The target was a CheY-like receiver domain-containing protein from Belliella.

Target sequence: MRYEVIIVDDEDIIIKLVRHLIIKSDLHQDPKGFLSGQDALEHLSLLNETALPQIILLDINMPDLDGWDFLDFLMKSDLKKNIYVVIITSSINKSDKIKAETYDIVAGHIEKPVSMKNMEEIKNLKSLESLFHN

Starting nanobody, numbered sequentially along the chain: QLQLQESGPGLVKPSETLSLTCTVSGGSVTDGNYALSWIRQPPGKGLEWIGHINDKGETFYNPSLKNRVTISVDTSKNQFSLKLSSVTAADTAVYYCARREANGGNKRSRGQGTLVTVSS

Predicted complex (target, then binder):
Amino acid sequence: MRYEVIIVDDEDIIIKLVRHLIIKSDLHQDPKGFLSGQDALEHLSLLNETALPQIILLDINMPDLDGWDFLDFLMKSDLKKNIYVVIITSSINKSDKIKAETYDIVAGHIEKPVSMKNMEEIKNLKSLESLFHN
Amino acid sequence: QLQLQESGPGLVKPSETLSLTCTVSGGSVTDGNYALSWIRQPPGKGLEWIGHINDKGETFYNPSLKNRVTISVDTSKNQFSLKLSSVTAADTAVYYCARREANGGNKRSRGQGTLVTVSS
Repeated sequence: MRYEVIIVDDEDIIIKLVRHLIIKSDLHQDPKGFLSGQDALEHLSLLNETALPQIILLDINMPDLDGWDFLDFLMKSDLKKNIYVVIITSSINKSDKIKAETYDIVAGHIEKPVSMKNMEEIKNLKSLESLFHN
Repeated sequence: QLQLQESGPGLVKPSETLSLTCTVSGGSVTDGNYALSWIRQPPGKGLEWIGHINDKGETFYNPSLKNRVTISVDTSKNQFSLKLSSVTAADTAVYYCARREANGGNKRSRGQGTLVTVSS
């Protein structure tokens, strides 16, 4: 694969579901799951300049370090160069949509529950097009 | 294999700086690409991430701790440290140090923890 896929969600059952959908849709063969923003951030901070592009399916509502905090850290560091985020949330209000648009690395958003339709939507995101056809 | 041990005062007075050291043995703290983390667990609560520093010197701190955190590495002693300034009773917790390696997946090496009580 010419990219990696990461799932960040504090609920293991959601990670397992989304991993299944990613594999079943052929979006990726081996997505990695992290139960916290902290764990994901530590992993990402270890990547070097030769690392593949990272597509991150990010839950906003997480305890301790939430998805907005996670995005803020990415934007302040060199990590953002090769990262593409798809936000996943149970409900997204108008102010959250406006806030999400302030992050250059955010490619889209999905409202839970996640489905195969959402996997096809990710494949059609314009900002990810070069990752899928490269 | 690689082992981590926390050390420092168990009792700290309010408004003072909490200072802990993590000593790494069975390997080098700087071997490979690494993230060095501090985590705590207040009584009766879940684990709370304090922050980490990576092998490039970049620091990532929990925003809830409002710039009170400093994490640093002393490679000559195979150690890294935590300083948490202006402590209150809310900072009473068991403190753990941890180390993650590149290509280690979700695996961390973590110390056994040390209780720090903030009290007069």

All structures and outcomes described here were predicted by computation, and none was measured experimentally.

In the first step, S37D and A102R in the binder were expected to lower affinity sharply. Binder S37 had hydrogen-bonded to target E42, and A102 had rested against target L46, but the variant could not be placed reliably on the target. An acid facing E42, a bulky arginine beside L46, or both could have been responsible.

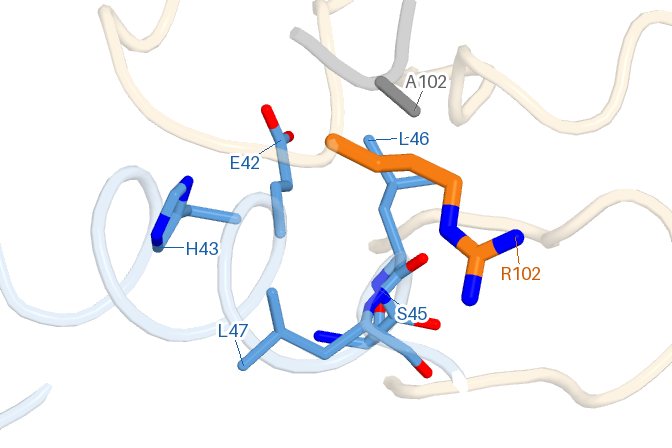
A102R overlaid on the parent pose near target E42, H43, S45, L46 and L47, with the old side chain gray, the new one orange and target residues blue. Only one of the repeated predictions is pictured each time, with dashes for its possible hydrogen bonds; the text goes by what most predictions agree on, which may be fewer bonds.

The variant carrying D55Y and G104S was predicted to bind far more tightly than the parent sequence. In CDR2, D55 had only grazed target L46, whereas Y55 packed against it and hydrogen-bonded to the backbone of target L47. Binder N33 also gained a hydrogen bond to the L46 backbone. Position 104 in CDR3 made no lasting contact in either form, suggesting that the tyrosine mattered more, although the replacements were not separated. Both were carried forward.

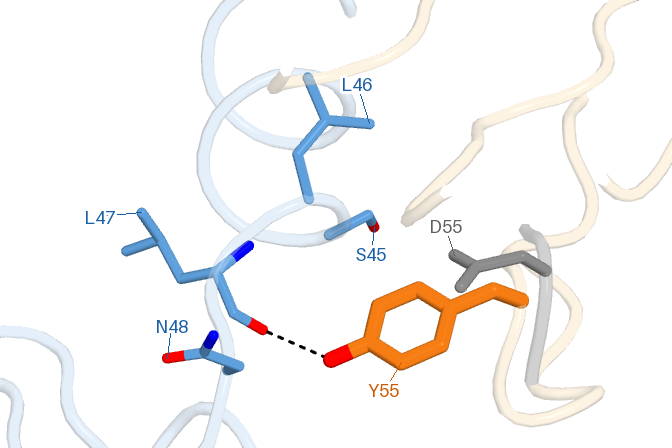
D55Y beside target S45, L46, L47 and N48.

The computed effect of Y55L on binding was unfavorable. Leucine kept neither the packing against target L46 nor the hydrogen bond to L47, and binder R100 also lost touch with L46. Hydrophobic character alone therefore seemed insufficient at position 55, and tyrosine was retained.

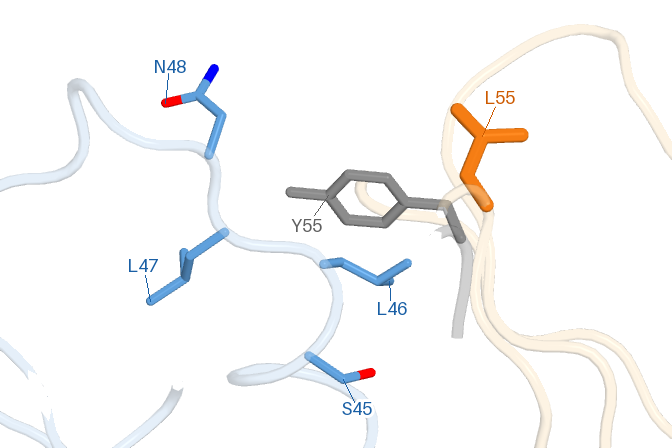
Y55L with target residues S45 through N48.

N54E appeared, in the model, to impair binding severely. Both side chains lay against target S45, but with glutamate in this CDR2 position, the hydrogen bonds from binder N33 and Y55 to the target backbone disappeared. The longer, charged side chain may have unsettled its neighbors on an already acidic surface.

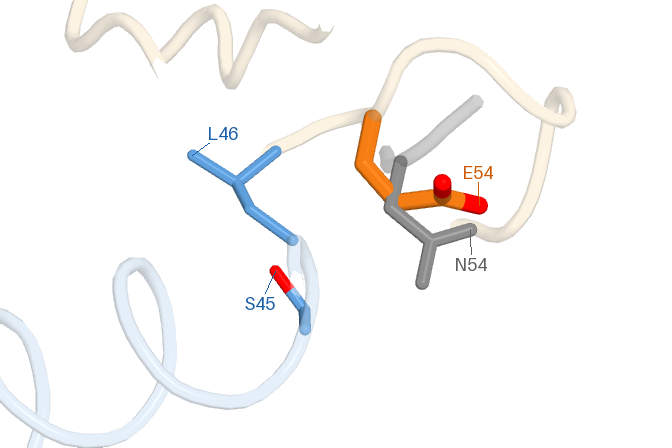
N54E next to target S45 and L46.

Applied to the parent sequence, Y55L with E58T strongly disfavored predicted binding. Position 55 again lost its hold on target L46 and L47. Binder E58 had hydrogen-bonded to the backbone of target D78, despite their like charges, while threonine found no stable partner. Since the pair fared worse than Y55L alone, E58T probably added a cost in this background.

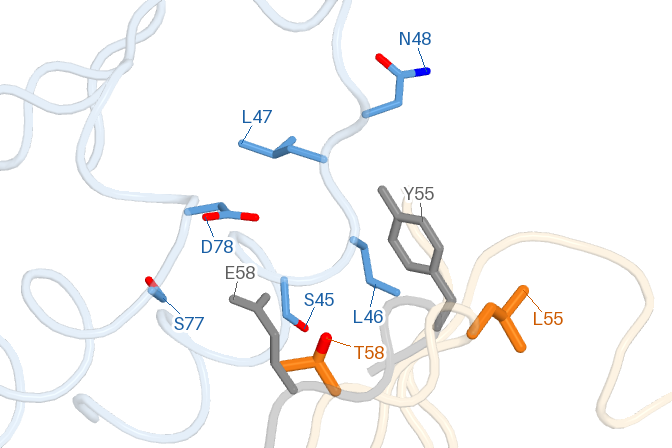
Y55L and E58T with target S45 through N48, S77 and D78.

N33G and S104T together were expected to reduce affinity. In CDR1, N33 had both packed against target L46 and hydrogen-bonded to its backbone, whereas glycine scarcely reached it. Neither serine nor threonine at binder position 104 engaged the target consistently, making the missing asparagine the likelier cause.

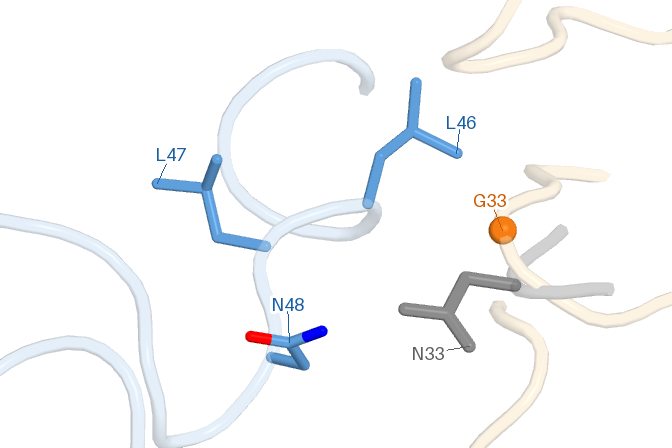
N33G near target L46, L47 and N48.

The variant combining S37D and R108K was predicted to bind far less tightly than the parent sequence. Both original residues had engaged target E42, S37 through a hydrogen bond and R108 through a salt bridge, and no dependable bound arrangement emerged after their replacement. Lysine preserved the positive charge, and both S37D variants had behaved alike, so repulsion between binder D37 and target E42 was a plausible explanation. Neither step isolated it, however.

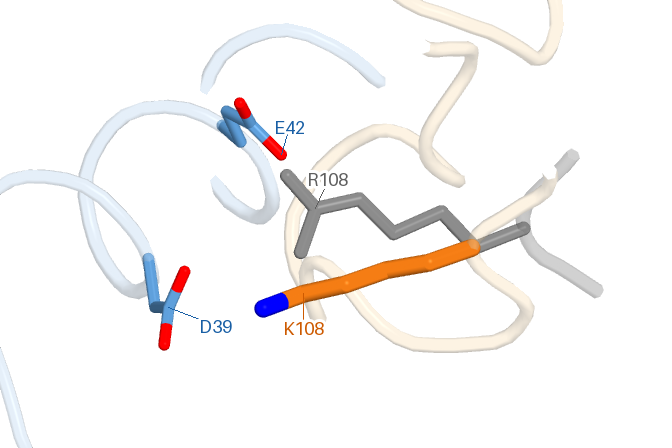
R108K superimposed on the parent pose, with target D39 and E42.

For N33G paired with E58S, the modelled effect on binding was unfavorable. Glycine again gave up the hydrogen bond and most of the packing at target L46, while serine lost the bond to the backbone of target D78. The similar outcomes of the two N33G variants pointed toward a role for the asparagine, though each contained another replacement.

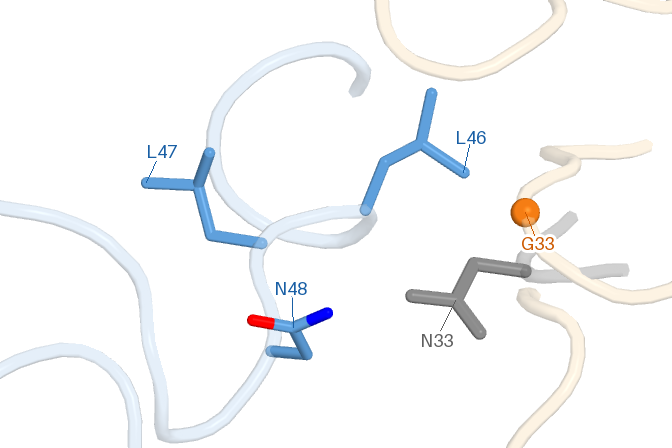
N33G and target residues L46 through N48.

E101D appeared to improve predicted binding, and it entered the parent sequence. This CDR3 residue only brushed target L46 before and after, so its own contacts did not explain the gain. Elsewhere, binder A35 and R100 gained packing against target E42, and binder E58 formed a hydrogen bond to target S77. The shorter acid may have acted indirectly, by letting the surrounding loops settle.

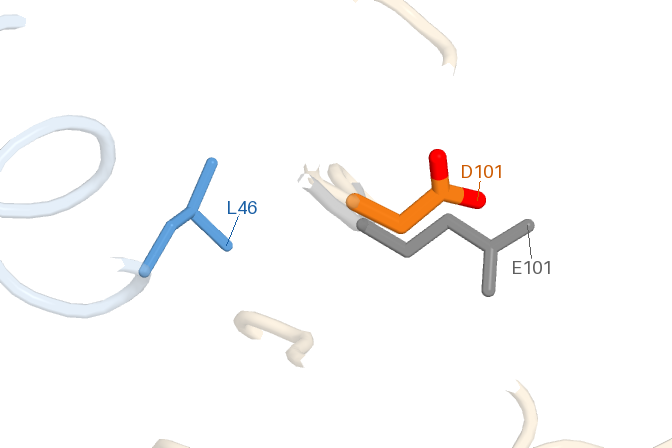
E101D beside target L46.

Introduced into this new parent, Y55V and N106P heavily disfavored binding in the model. Valine lost the tyrosine's contacts with target L46 and L47, and proline lost the asparagine's marginal contact with target F34 and H43. The salt bridge from binder R100 to target D39 also disappeared. Valine was probably too short, and proline may have distorted CDR3, but their contributions could not be separated.

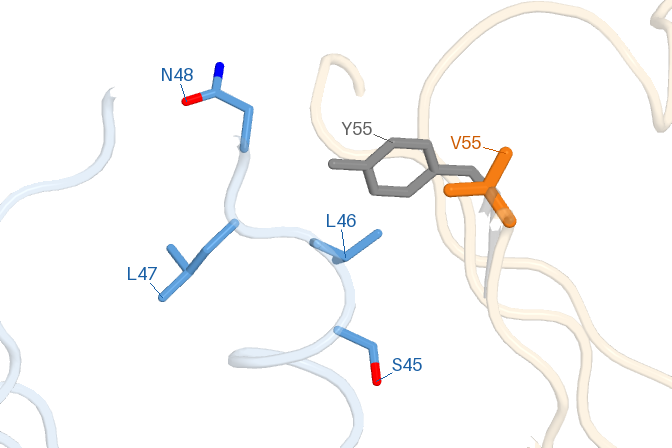
Y55V alongside target S45, L46, L47 and N48.

R100N in the binder was expected to leave affinity essentially intact. Arginine had formed salt bridges with target D39 and E42 and packed against E42 and L46. Asparagine kept the L46 contact and hydrogen-bonded to E42. A neutral polar residue perhaps sufficed because binder R108 already paired with both acids. With no clear gain, the parent sequence kept R100.

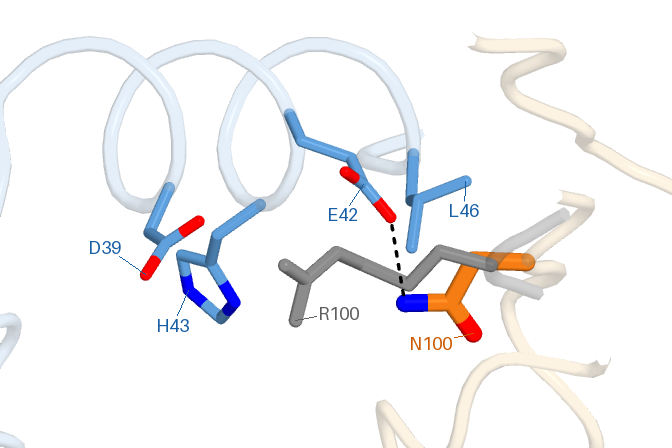
R100N among target D39, E42, H43 and L46.

The variant with Y34F and Y55F was predicted to bind about as tightly as the parent sequence, and was not adopted. Binder position 34 stayed at the fringe of the interface. F55 lacked the hydroxyl needed to bond to the target backbone, but packed against target L46, L47 and N48. Set beside the leucine and valine variants, this suggested that the aromatic ring mattered more than the hydrogen bond.

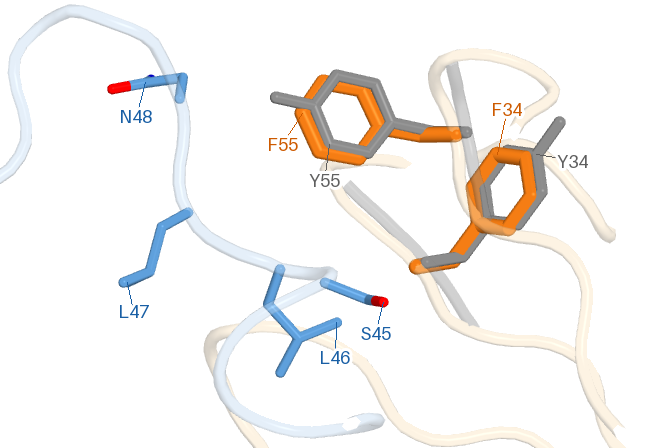
Y55F and Y34F with target S45 through N48.

The computed effect of Y55F with E58R on binding was negligible, leaving the parent sequence unchanged. Phenylalanine again lost the hydrogen bond while lying against target L46 and L47. Arginine removed the like-charge pairing with target D78 and exchanged a hydrogen bond to target S77 for one to the backbone of K76. These changes may have been individually small or may have offset one another.

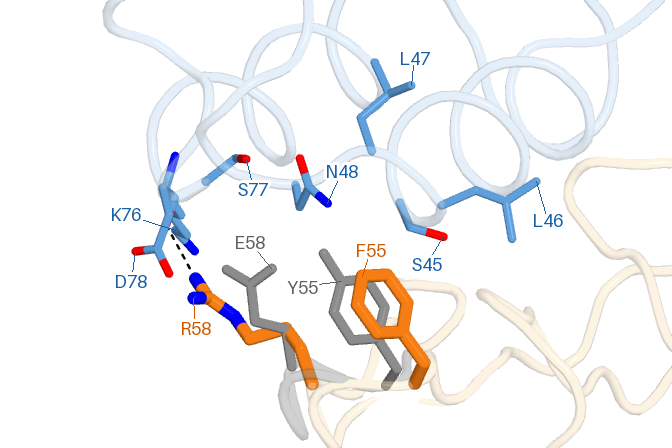
Y55F and E58R with target S45 through N48 and K76 through D78.

N106D and R108E together appeared to weaken modelled binding greatly. The salt bridges from R108 to target D39 and E42 vanished, and neither new acid held a contact. The binder also shifted on the target, drawing its N33 away from target L46. Charge reversal opposite two carboxylates was the most likely cause, although the added acid at position 106 could have contributed.

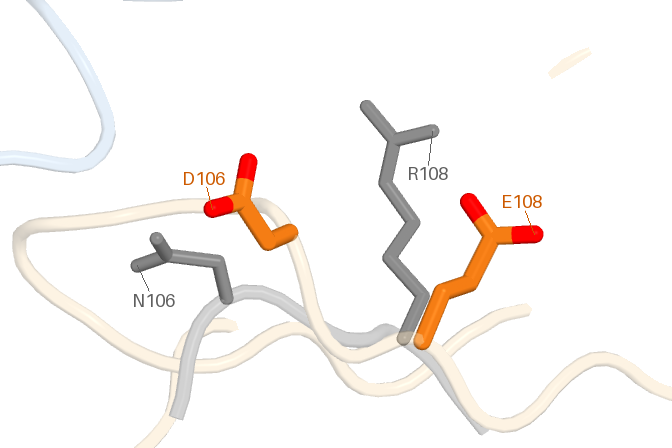
R108E and N106D, with the parent binder overlaid on the new pose and no target residue near enough to be drawn.

Applied to the parent sequence, E58K was roughly neutral for predicted binding and was not kept. Lysine removed the acid near target D78 but also gave up the hydrogen bond to S77, forming no persistent contact of its own. Relief of repulsion may have balanced the lost bond.

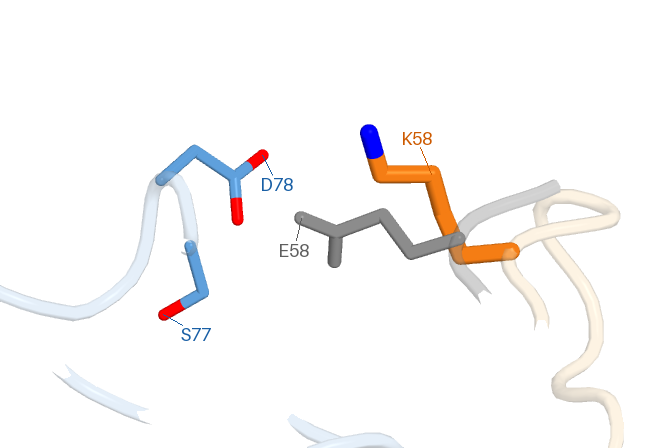
E58K near target S77 and D78.

N106F in the binder was expected to lower affinity. Asparagine had only skimmed target F34 and H43, whereas phenylalanine packed against target K32 and F34. The added contacts did not account for the decline, though a large ring may have been difficult for CDR3 to accommodate.

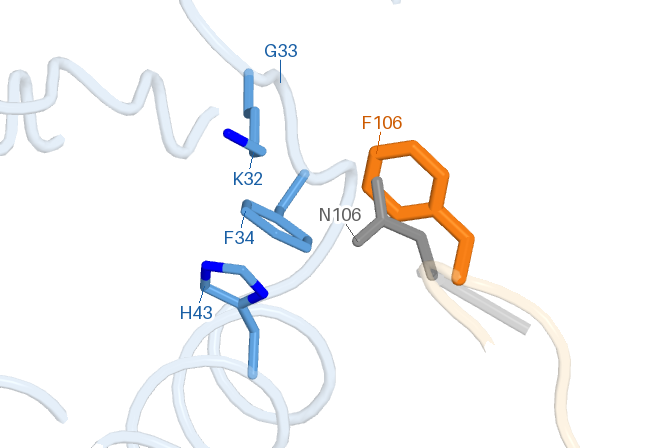
N106F beside target K32, G33, F34 and H43.

The best design overall carried D55Y, E101D and G104S. It was predicted to bind far better than the starting nanobody, and its interface was modelled with confidence.

Final sequence: QLQLQESGPGLVKPSETLSLTCTVSGGSVTDGNYALSWIRQPPGKGLEWIGHINYKGETFYNPSLKNRVTISVDTSKNQFSLKLSSVTAADTAVYYCARRDANSGNKRSRGQGTLVTVSS

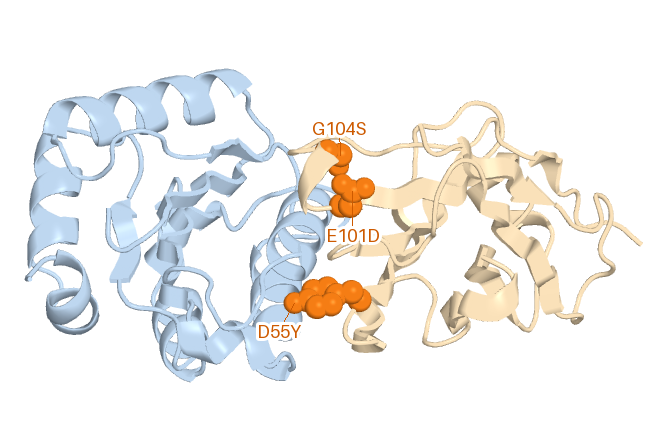
The final complex, with the target pale blue, the binder pale orange and the side chains differing from the start shown as orange spheres.

Taken together, the predictions favored a binder that gripped target L46 and the neighboring backbone while complementing the acidic pair D39 and E42. The former was best served by an aromatic residue at binder position 55, either tyrosine or phenylalanine, supported by asparagines at 33 and 54. The latter favored arginine at 108, while position 100 accepted arginine or asparagine, and aspartate was preferred to glutamate at 101. Binder W49, F60 and P63 gathered around target F73, and binder H52 met target L41, E42 and S45, but these positions were never varied. Position 58 tolerated long side chains of either charge.

The predictions disfavored leucine at binder position 55, glutamate at 54 and phenylalanine at 106. On the less direct evidence of paired replacements, they also argued against acids at 37 or 108, glycine at 33, valine at 55, threonine at 58, arginine at 102, and proline or aspartate at 106.